# Fitting a Nanobody to a Fungal Peroxiredoxin

How does a binder grip a surface where greasy side chains lie among polar groups? Covering hydrocarbon is usually favorable, but a polar group stripped of its water needs a new hydrogen-bond partner. Our nanobody faces this problem on a thioredoxin-dependent peroxiredoxin from Agaricomycetes.

The target sequence: MTFQSLIGKPAPSITLPNYDGQTFTFTPGGTGLPAAIFFYPHAGTYGCTREACQFRDAIAEKHTFKPGRVQIIGISTDSVKKQQAFVEKEKLTYPVLSDVDKVAVTAYGVGKGLMGLATVARVTFIIDKKGILRDALDATVNYGAHSKFVSKWLDKLDEEDKAAAPATT

The starting nanobody: QLQLVESGGGLVQAGGSMRLSCAASGSIIGYIMGWHRQAPGKQRELVAAIIVDDVGYFDSVKGRFTISRDNTKNTVYLQMNSLKVEDTAVYYCARVIDEKNKEEYWGQGTQVTVSS

Predicted complex (target, then binder):
Amino acid sequence: MTFQSLIGKPAPSITLPNYDGQTFTFTPGGTGLPAAIFFYPHAGTYGCTREACQFRDAIAEKHTFKPGRVQIIGISTDSVKKQQAFVEKEKLTYPVLSDVDKVAVTAYGVGKGLMGLATVARVTFIIDKKGILRDALDATVNYGAHSKFVSKWLDKLDEEDKAAAPATT
Amino acid sequence: QLQLVESGGGLVQAGGSMRLSCAASGSIIGYIMGWHRQAPGKQRELVAAIIVDDVGYFDSVKGRFTISRDNTKNTVYLQMNSLKVEDTAVYYCARVIDEKNKEEYWGQGTQVTVSS
Repeated sequence: MTFQSLIGKPAPSITLPNYDGQTFTFTPGGTGLPAAIFFYPHAGTYGCTREACQFRDAIAEKHTFKPGRVQIIGISTDSVKKQQAFVEKEKLTYPVLSDVDKVAVTAYGVGKGLMGLATVARVTFIIDKKGILRDALDATVNYGAHSKFVSKWLDKLDEEDKAAAPATT
Repeated sequence: QLQLVESGGGLVQAGGSMRLSCAASGSIIGYIMGWHRQAPGKQRELVAAIIVDDVGYFDSVKGRFTISRDNTKNTVYLQMNSLKVEDTAVYYCARVIDEKNKEEYWGQGTQVTVSS
């Protein structure tokens, strides 16, 4: 099964350890906010660091990424200890989950990266406020594409919300 | 037009070591680079890949092979240690179309023969 078959359907729920060791639960649609979930191959590598820091910077700099407007969640198969070190070193400001058993990887249909030689591909999912998986970006080389993909979708979802509001009057 | 040229192959005894080189005529920075091999009568198989500092290995070569690169020489390396007779193959270097994970450019290959 690939993530392509999930587009347009309810996103899978996630229950995994966060970087601080506490259990984190993602319930699609549960907060009434859109979510962006990004999967990455290895905490601390160049590409994963660039991607994670771009999301950190977007949260600090962009209105659409502010807490209370979107959930940003990072996931890899690294241990809690490695995720904690990664979060502390790069000063990440969002949940960073440890999926050592590939529960979320499998549920989201995330494939292997590096043409099958790495455990996890670099894939970012956008989930709307009703918990529907709207789109995904699988991009290994262009690390910067993932935060831009989320930014464009957040603008699109905001426009959809505005359009839906007038339809009830 | 990117050209990839492999070198460093030859005959080696089992348990020995060998380093393959793949010289590119253009930049390899930011691209996925891979080493494949094809034994006689077998399909070509990917054995190692690299993007920047992220690497991956086929299970049968993990711990024995190391992929690396030298950006100043536009060269990718495959260090092969603890060689086995079953590592005998033509080894090919490839550069991958980044968003499709498909090999776009291939070298002509270098023969590695491991004798018992």

Every structure and outcome here is a computer prediction, with no assay behind it. Each trial mutates the nanobody and is compared with the template, meaning the best design so far. Residues are numbered sequentially along each chain, without an antibody numbering scheme.

## The CDR3 and CDR2 loops

In CDR3, the binder's Glu99 rests against the target's Ala139. Is the p.Glu99His variant predicted to bind more strongly?

No, it appears to bind more weakly, and the template stays. The variant cannot be placed reliably on the target, so we have no new contacts to read. Perhaps histidine lacks the reach or negative charge that this spot suits.

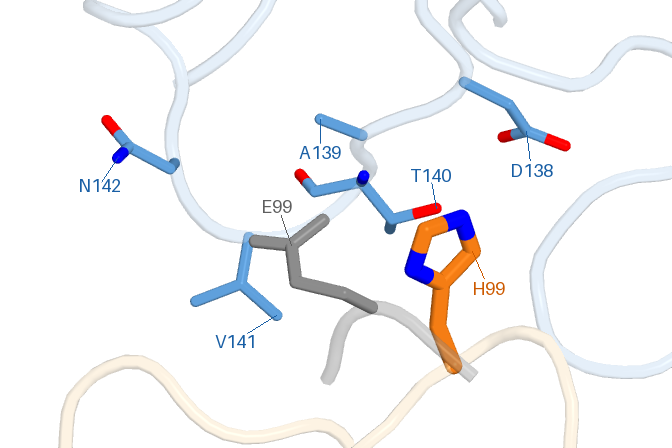
The p.Glu99His variant overlaid on the template's pose, with the old side chain gray, the new one orange, and target residues Asp138 to Asn142 blue. Dashes in these pictures mark polar contacts in a single prediction; some don't hold up in repeat predictions, and the text doesn't count them.

In CDR2, Ile51 lies against the target's Leu114, Thr140 and Val141, while its neighbor Val52 meets the target's Tyr46. What happens when the binder carries p.Ile51Lys + p.Val52Phe?

Predicted binding deteriorates sharply, and no trustworthy complex emerges. Putting a charged lysine among largely nonpolar groups is a plausible cause, but we cannot separate the two mutations.

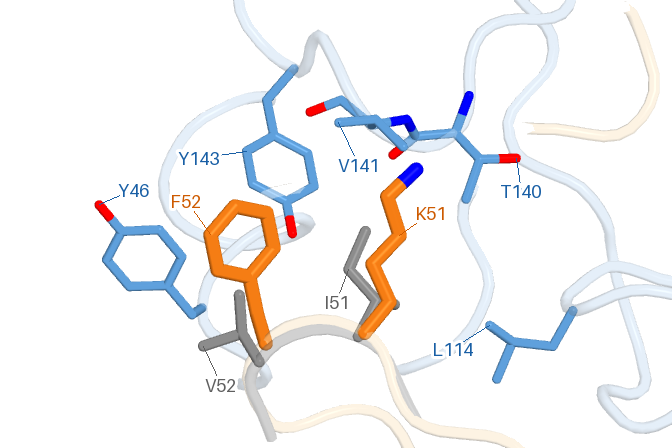
The p.Ile51Lys + p.Val52Phe variant overlaid on the template's pose, beside target Tyr46, Leu114, Thr140, Val141 and Tyr143.

Tyr57, also in CDR2, only grazes the target's Leu117. So if I introduce p.Tyr57Phe, does predicted binding go down?

Yes, it drops, and the binder's placement becomes uncertain. Only a hydroxyl group has been removed, and so faint a contact does not explain the loss.

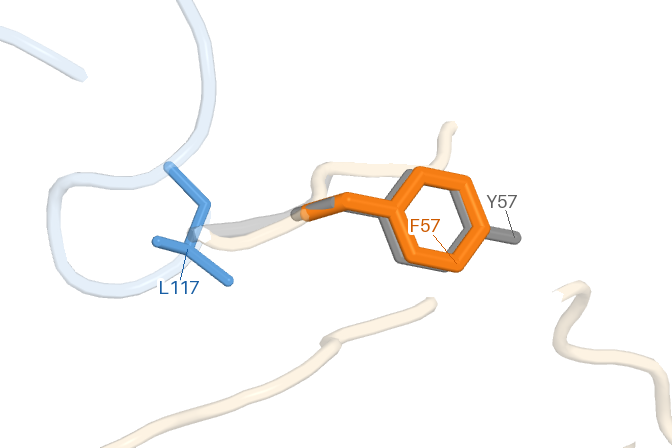
The p.Tyr57Phe mutation beside target Leu117.

Asp54 in CDR2 hydrogen-bonds to the target's His42 and nestles against both that residue and Thr45. Suppose p.Asp54Ile were present. Would we expect a poorer binder?

Yes, a far poorer one in the prediction, with no dependable pose. Isoleucine's side chain cannot form hydrogen bonds, so it probably leaves the target's histidine without a partner.

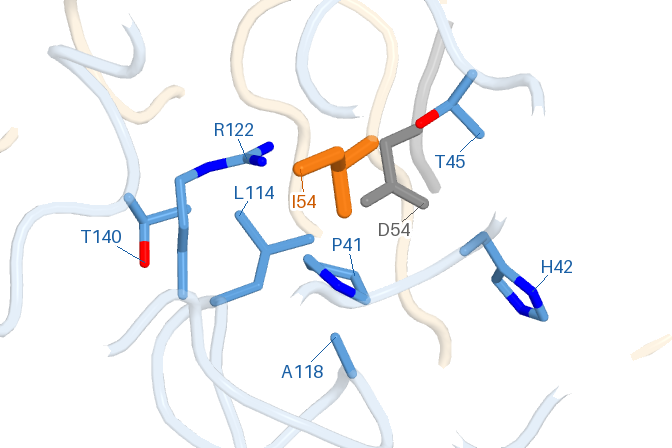
The p.Asp54Ile mutation among target residues including Pro41, His42, Thr45 and Arg122.

Next door, the binder's Asp53 touches the target's Thr45 and hydrogen-bonds to the backbone of target Tyr46. Good or bad for binding: p.Asp53Ile?

Very bad, by the computation, and again the pose is unresolved. A backbone polar group is likely to be poorly served by a branched hydrocarbon. The starting design remains our template.

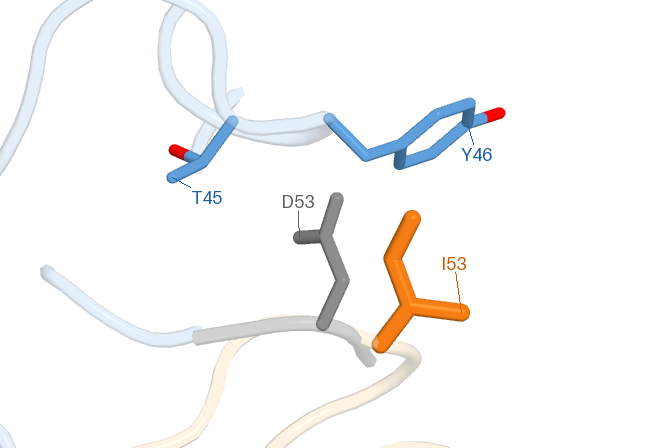
The p.Asp53Ile mutation beside target Thr45 and Tyr46.

## From the end of CDR3 across the binding face

Glu104, late in CDR3, makes no consistent contact with the target. Is the p.Glu104Trp variant predicted to bind more strongly?

Yes, it appears to, and it becomes the template. Trp104 settles against the target's Met115. The binder's Glu99 and Lys102 now meet that methionine too, and Glu99 gains a hydrogen bond to target Thr140. Methionine sits well against aromatic rings, so the indole may help gather the loop around it.

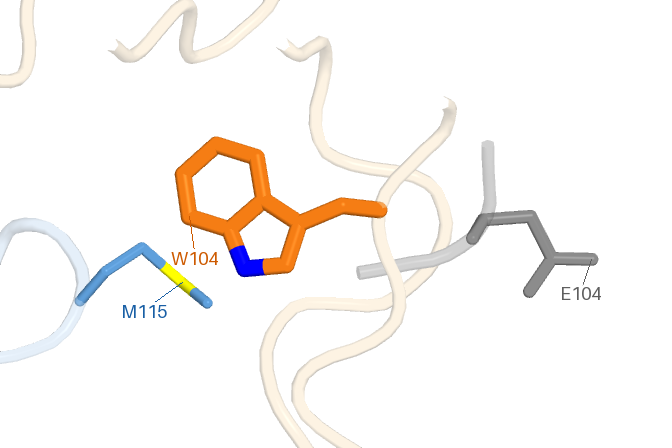
The p.Glu104Trp mutation beside target Met115.

Gly30 in CDR1 just brushes the target's Val141, and the binder's Asp53 still holds target Thr45 and the Tyr46 backbone. What happens with p.Gly30Ser + p.Asp53Thr?

Binding is predicted to deteriorate. Ser30 stays as marginal as the glycine, whereas Thr53 loses the backbone hydrogen bond and only skims target Tyr46. The binder's Asp54 also lets go of target His42. These changes suggest that position 53 matters and helps steady its neighbor, though the pair does not isolate it.

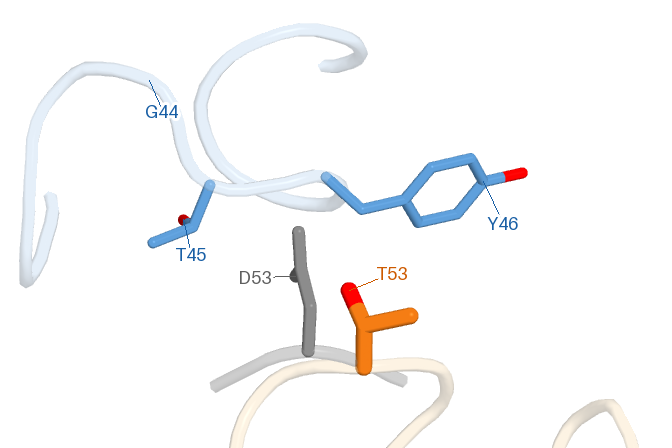
The p.Asp53Thr mutation with target Gly44, Thr45 and Tyr46.

Val55 in CDR2 lightly touches the target's His42 and Leu114, while the binder's Glu99 engages target Met115 and Thr140. If I introduce p.Val55Leu + p.Glu99Asp, does binding go down?

Yes, computed binding drops steeply, and no reliable pose remains. The larger leucine might crowd its surroundings, the shorter aspartate might strain to reach its partner, or both.

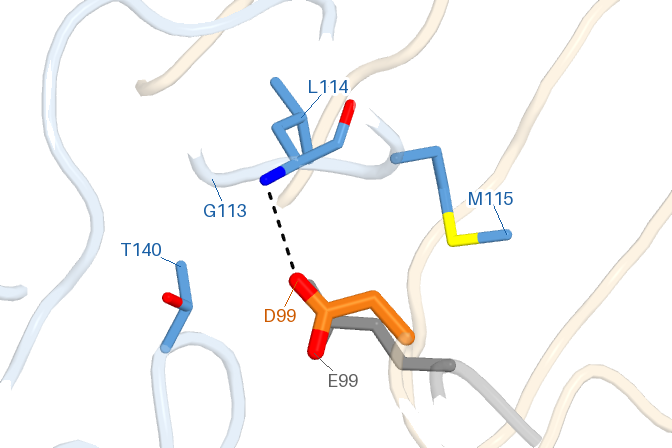
The p.Glu99Asp mutation with target Gly113, Leu114, Met115 and Thr140.

## CDR2 and the surface opposite

The binder's Val52 contacts the target's Tyr46. Suppose p.Val52Trp were present. Would this become a poorer binder?

No, a better one is predicted, and we carry the mutation forward. Trp52 spans the target's Tyr46, Gly47, Val141 and Tyr143. Beside it, Asp53 now leans on target Tyr46, although the binder's Ile51 slips off target Val141. The broad indole probably covers aromatic and aliphatic surface that valine is too small to reach.

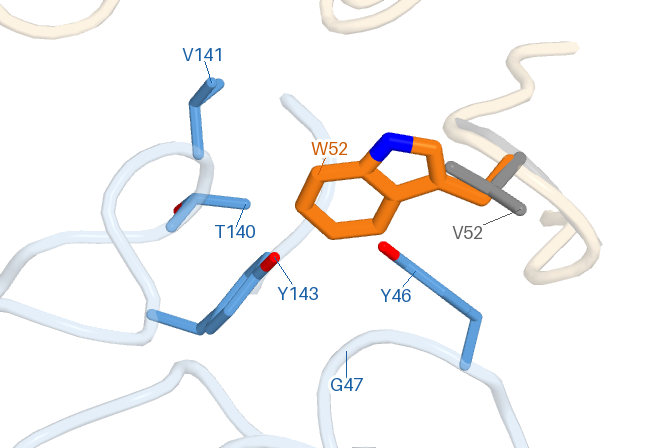
The p.Val52Trp mutation among target Tyr46, Gly47, Thr140, Val141 and Tyr143.

Return to the binder's Asp54, hydrogen-bonded to target His42 and touching target Thr45. Good or bad for binding: p.Asp54Asn?

Bad, according to the prediction. Asn54 loses the hydrogen bond and makes only glancing contact with the target's Pro41, His42 and Leu114. Asparagine is polar and nearly the same size as aspartate, which suggests that this site prefers the charged carboxylate itself.

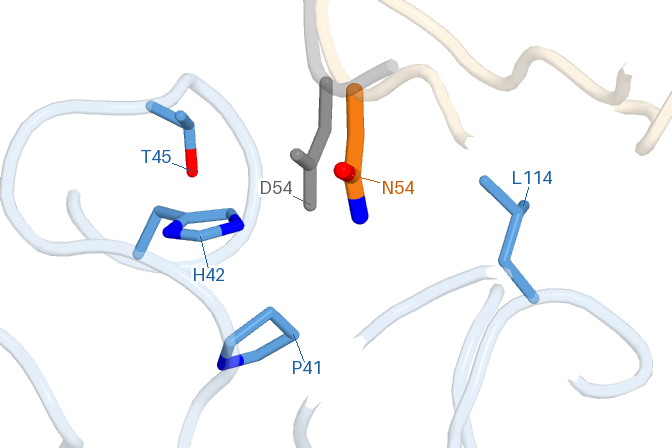
The p.Asp54Asn mutation with target Pro41, His42, Thr45 and Leu114.

In the current template, Ile51 rests on the target's Leu114. Is the p.Ile51Leu variant predicted to bind more strongly?

Yes, it appears stronger, and it takes over as template. Leu51 contacts target Val141 instead, while the binder's Ile32 and Ala49 ease away from target Leu114. Moving the branch one carbon outward may give a more comfortable fit beside Trp52, but the contacts alone do not account for the gain.

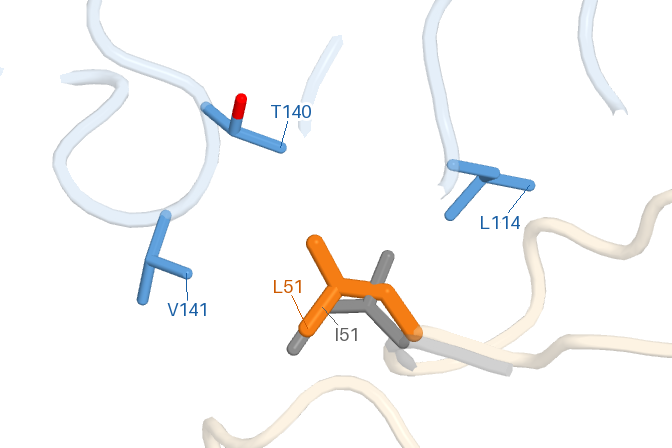
The p.Ile51Leu mutation with target Leu114, Thr140 and Val141.

Ala49 in CDR2 scarcely reaches the target's Leu114 and Leu117, while the binder's Trp52 covers target Tyr46, Gly47, Val141 and Tyr143. What happens when the binder carries p.Ala49Val + p.Trp52Ser?

Modelled binding deteriorates. Val49 does close up against both target leucines, and the binder's Leu51 picks up target Leu114 and Tyr143. However, Ser52 retains only target Tyr46, and the binder's Ile32 loses its hold on target Met115. Losing the indole plausibly outweighs the additions, though valine could share the blame.

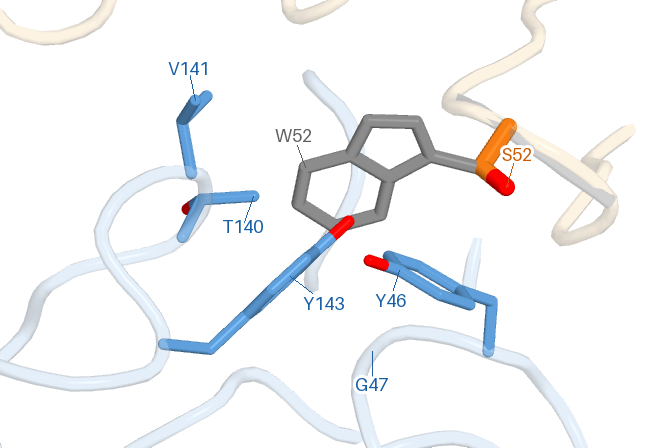
The p.Trp52Ser mutation among target Tyr46, Gly47, Thr140, Val141 and Tyr143.

## CDR1 and the interface margins

The binder's Gly30 and Tyr57 make only faint contact, with the target's Val141 and Leu117 respectively. So if I introduce p.Gly30Asp + p.Tyr57Leu, does binding go down?

No, predicted binding goes up, and both mutations enter the template. Asp30 and Leu57 touch the same partners just as lightly. The contacts offer no explanation, and neither mutation can claim the credit alone.

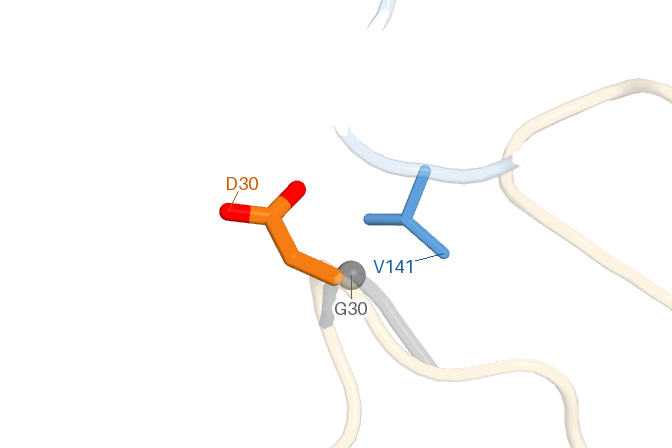
The p.Gly30Asp mutation beside target Val141.

Ile32 in CDR1 now sits at the fringe of the target's Leu114, Met115 and Thr140. Suppose p.Ile32Lys were present. Would we expect a poorer binder?

Yes, the prediction is for a much poorer one, without a settled pose. Even a residue with light contacts can lie in a greasy, sheltered place, where lysine's charge would probably be costly to accommodate.

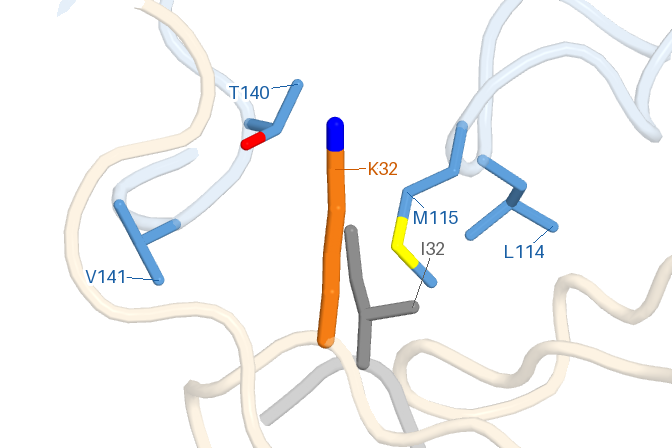
The p.Ile32Lys mutation among target Leu114, Met115, Thr140 and Val141.

## Around the target's Leu114 and Met115

The binder's Glu99 lies against target Met115 and Thr140 and hydrogen-bonds to the threonine. Good or bad for binding: p.Glu99Asp, this time alone?

Bad, as computed. Asp99 keeps the hydrogen bond and the methionine contact but no longer fits closely against the threonine. Since the charge is unchanged, glutamate's extra methylene seems to supply useful reach.

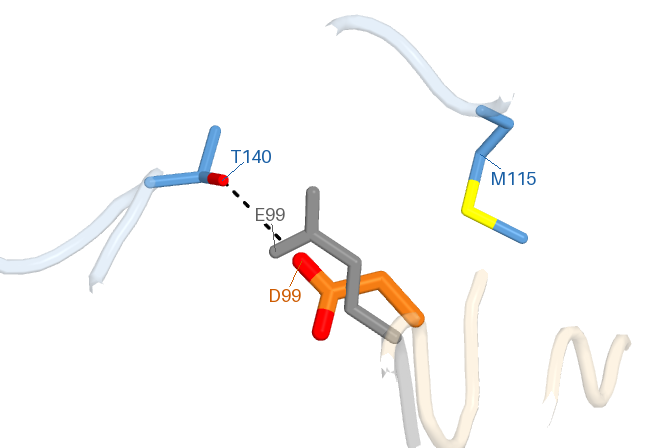
The p.Glu99Asp mutation beside target Met115 and Thr140.

The binder's Trp104 presses against the target's Met115. Is the p.Trp104Phe variant predicted to bind more strongly?

No, it appears to bind far more weakly. Phe104 still meets the methionine, but the binder's Lys102 leaves it, and Glu99 loses its close fit to target Thr140. New contacts, from binder Ile32 to target Leu114 and a hydrogen bond from Glu99 to the methionine's backbone, do not compensate. The larger ring may be needed to organize CDR3.

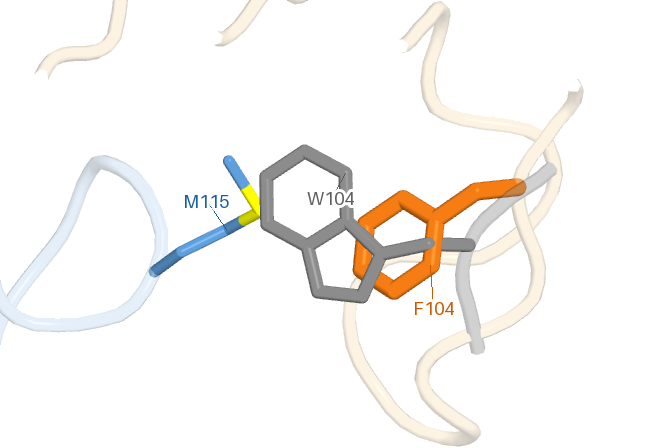
The p.Trp104Phe mutation beside target Met115.

Ile50 in CDR2 hardly reaches the target's Leu114. What happens when the binder carries p.Ile50Leu?

Predicted binding stays about level, so the template keeps isoleucine. Leu50 is equally peripheral, and exchanging isomers here presumably changes little that the target encounters.

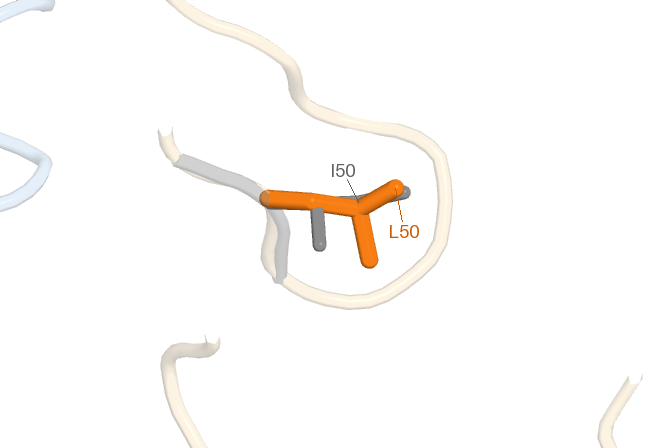
The p.Ile50Leu mutation, with no target residue near enough to draw.

The binder's Asp54 hydrogen-bonds to target His42 and touches Thr45, while its Glu99 hydrogen-bonds to target Thr140 and touches Met115. If I introduce p.Asp54Thr + p.Glu99Trp, does binding go down?

Yes, it is predicted to fall a long way. Thr54 only grazes the target's His42, Thr45 and Leu114, and Trp99 keeps just the methionine, which the binder's Lys102 releases. The binder's Ile32 and Ala49 regain target Leu114, but both hydrogen bonds are gone. That loss is a likely cause, although we cannot apportion it.

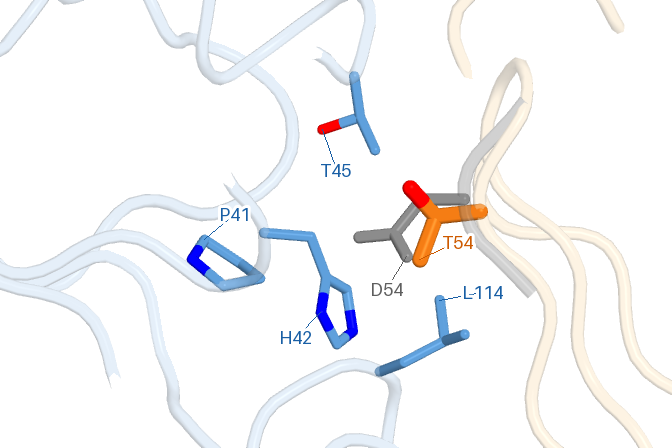
The p.Asp54Thr mutation with target Pro41, His42, Thr45 and Leu114.

## The whole interface

The best design carries p.Gly30Asp + p.Ile51Leu + p.Val52Trp + p.Tyr57Leu + p.Glu104Trp. It is predicted to bind far better than the start, with a confidently modelled interface.

Its sequence: QLQLVESGGGLVQAGGSMRLSCAASGSIIDYIMGWHRQAPGKQRELVAAILWDDVGLFDSVKGRFTISRDNTKNTVYLQMNSLKVEDTAVYYCARVIDEKNKEWYWGQGTQVTVSS

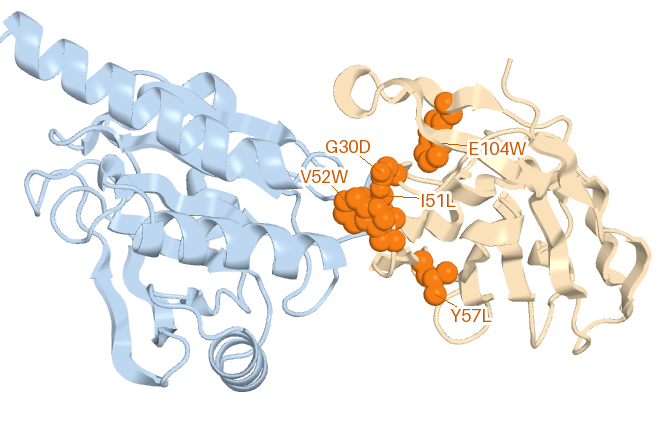
The final complex, with the target pale blue, the binder pale orange, and side chains that differ from the start as orange spheres.

So what does this target want from a binder? The predictions favor tryptophan at binder position 52, spanning the target's Tyr46, Gly47, Val141 and Tyr143, and at position 104, against the target's Met115. The binder's Leu46, Val96, Glu99 and Lys102 also surround that methionine. Leucine is preferred to isoleucine at position 51, facing target Val141, while the binder's Leu46 and Phe58 cover target Leu117.

For the polar contacts, the predictions favor acids of particular lengths: Asp53 for the target's Tyr46 backbone, Asp54 for its His42, and the longer Glu99 for its Thr140. They argue against replacing these acids even with similar polar residues, against shrinking the tryptophans (most clearly at 104), and against lysine at binder position 32 and possibly 51, close to the target's nonpolar side chains.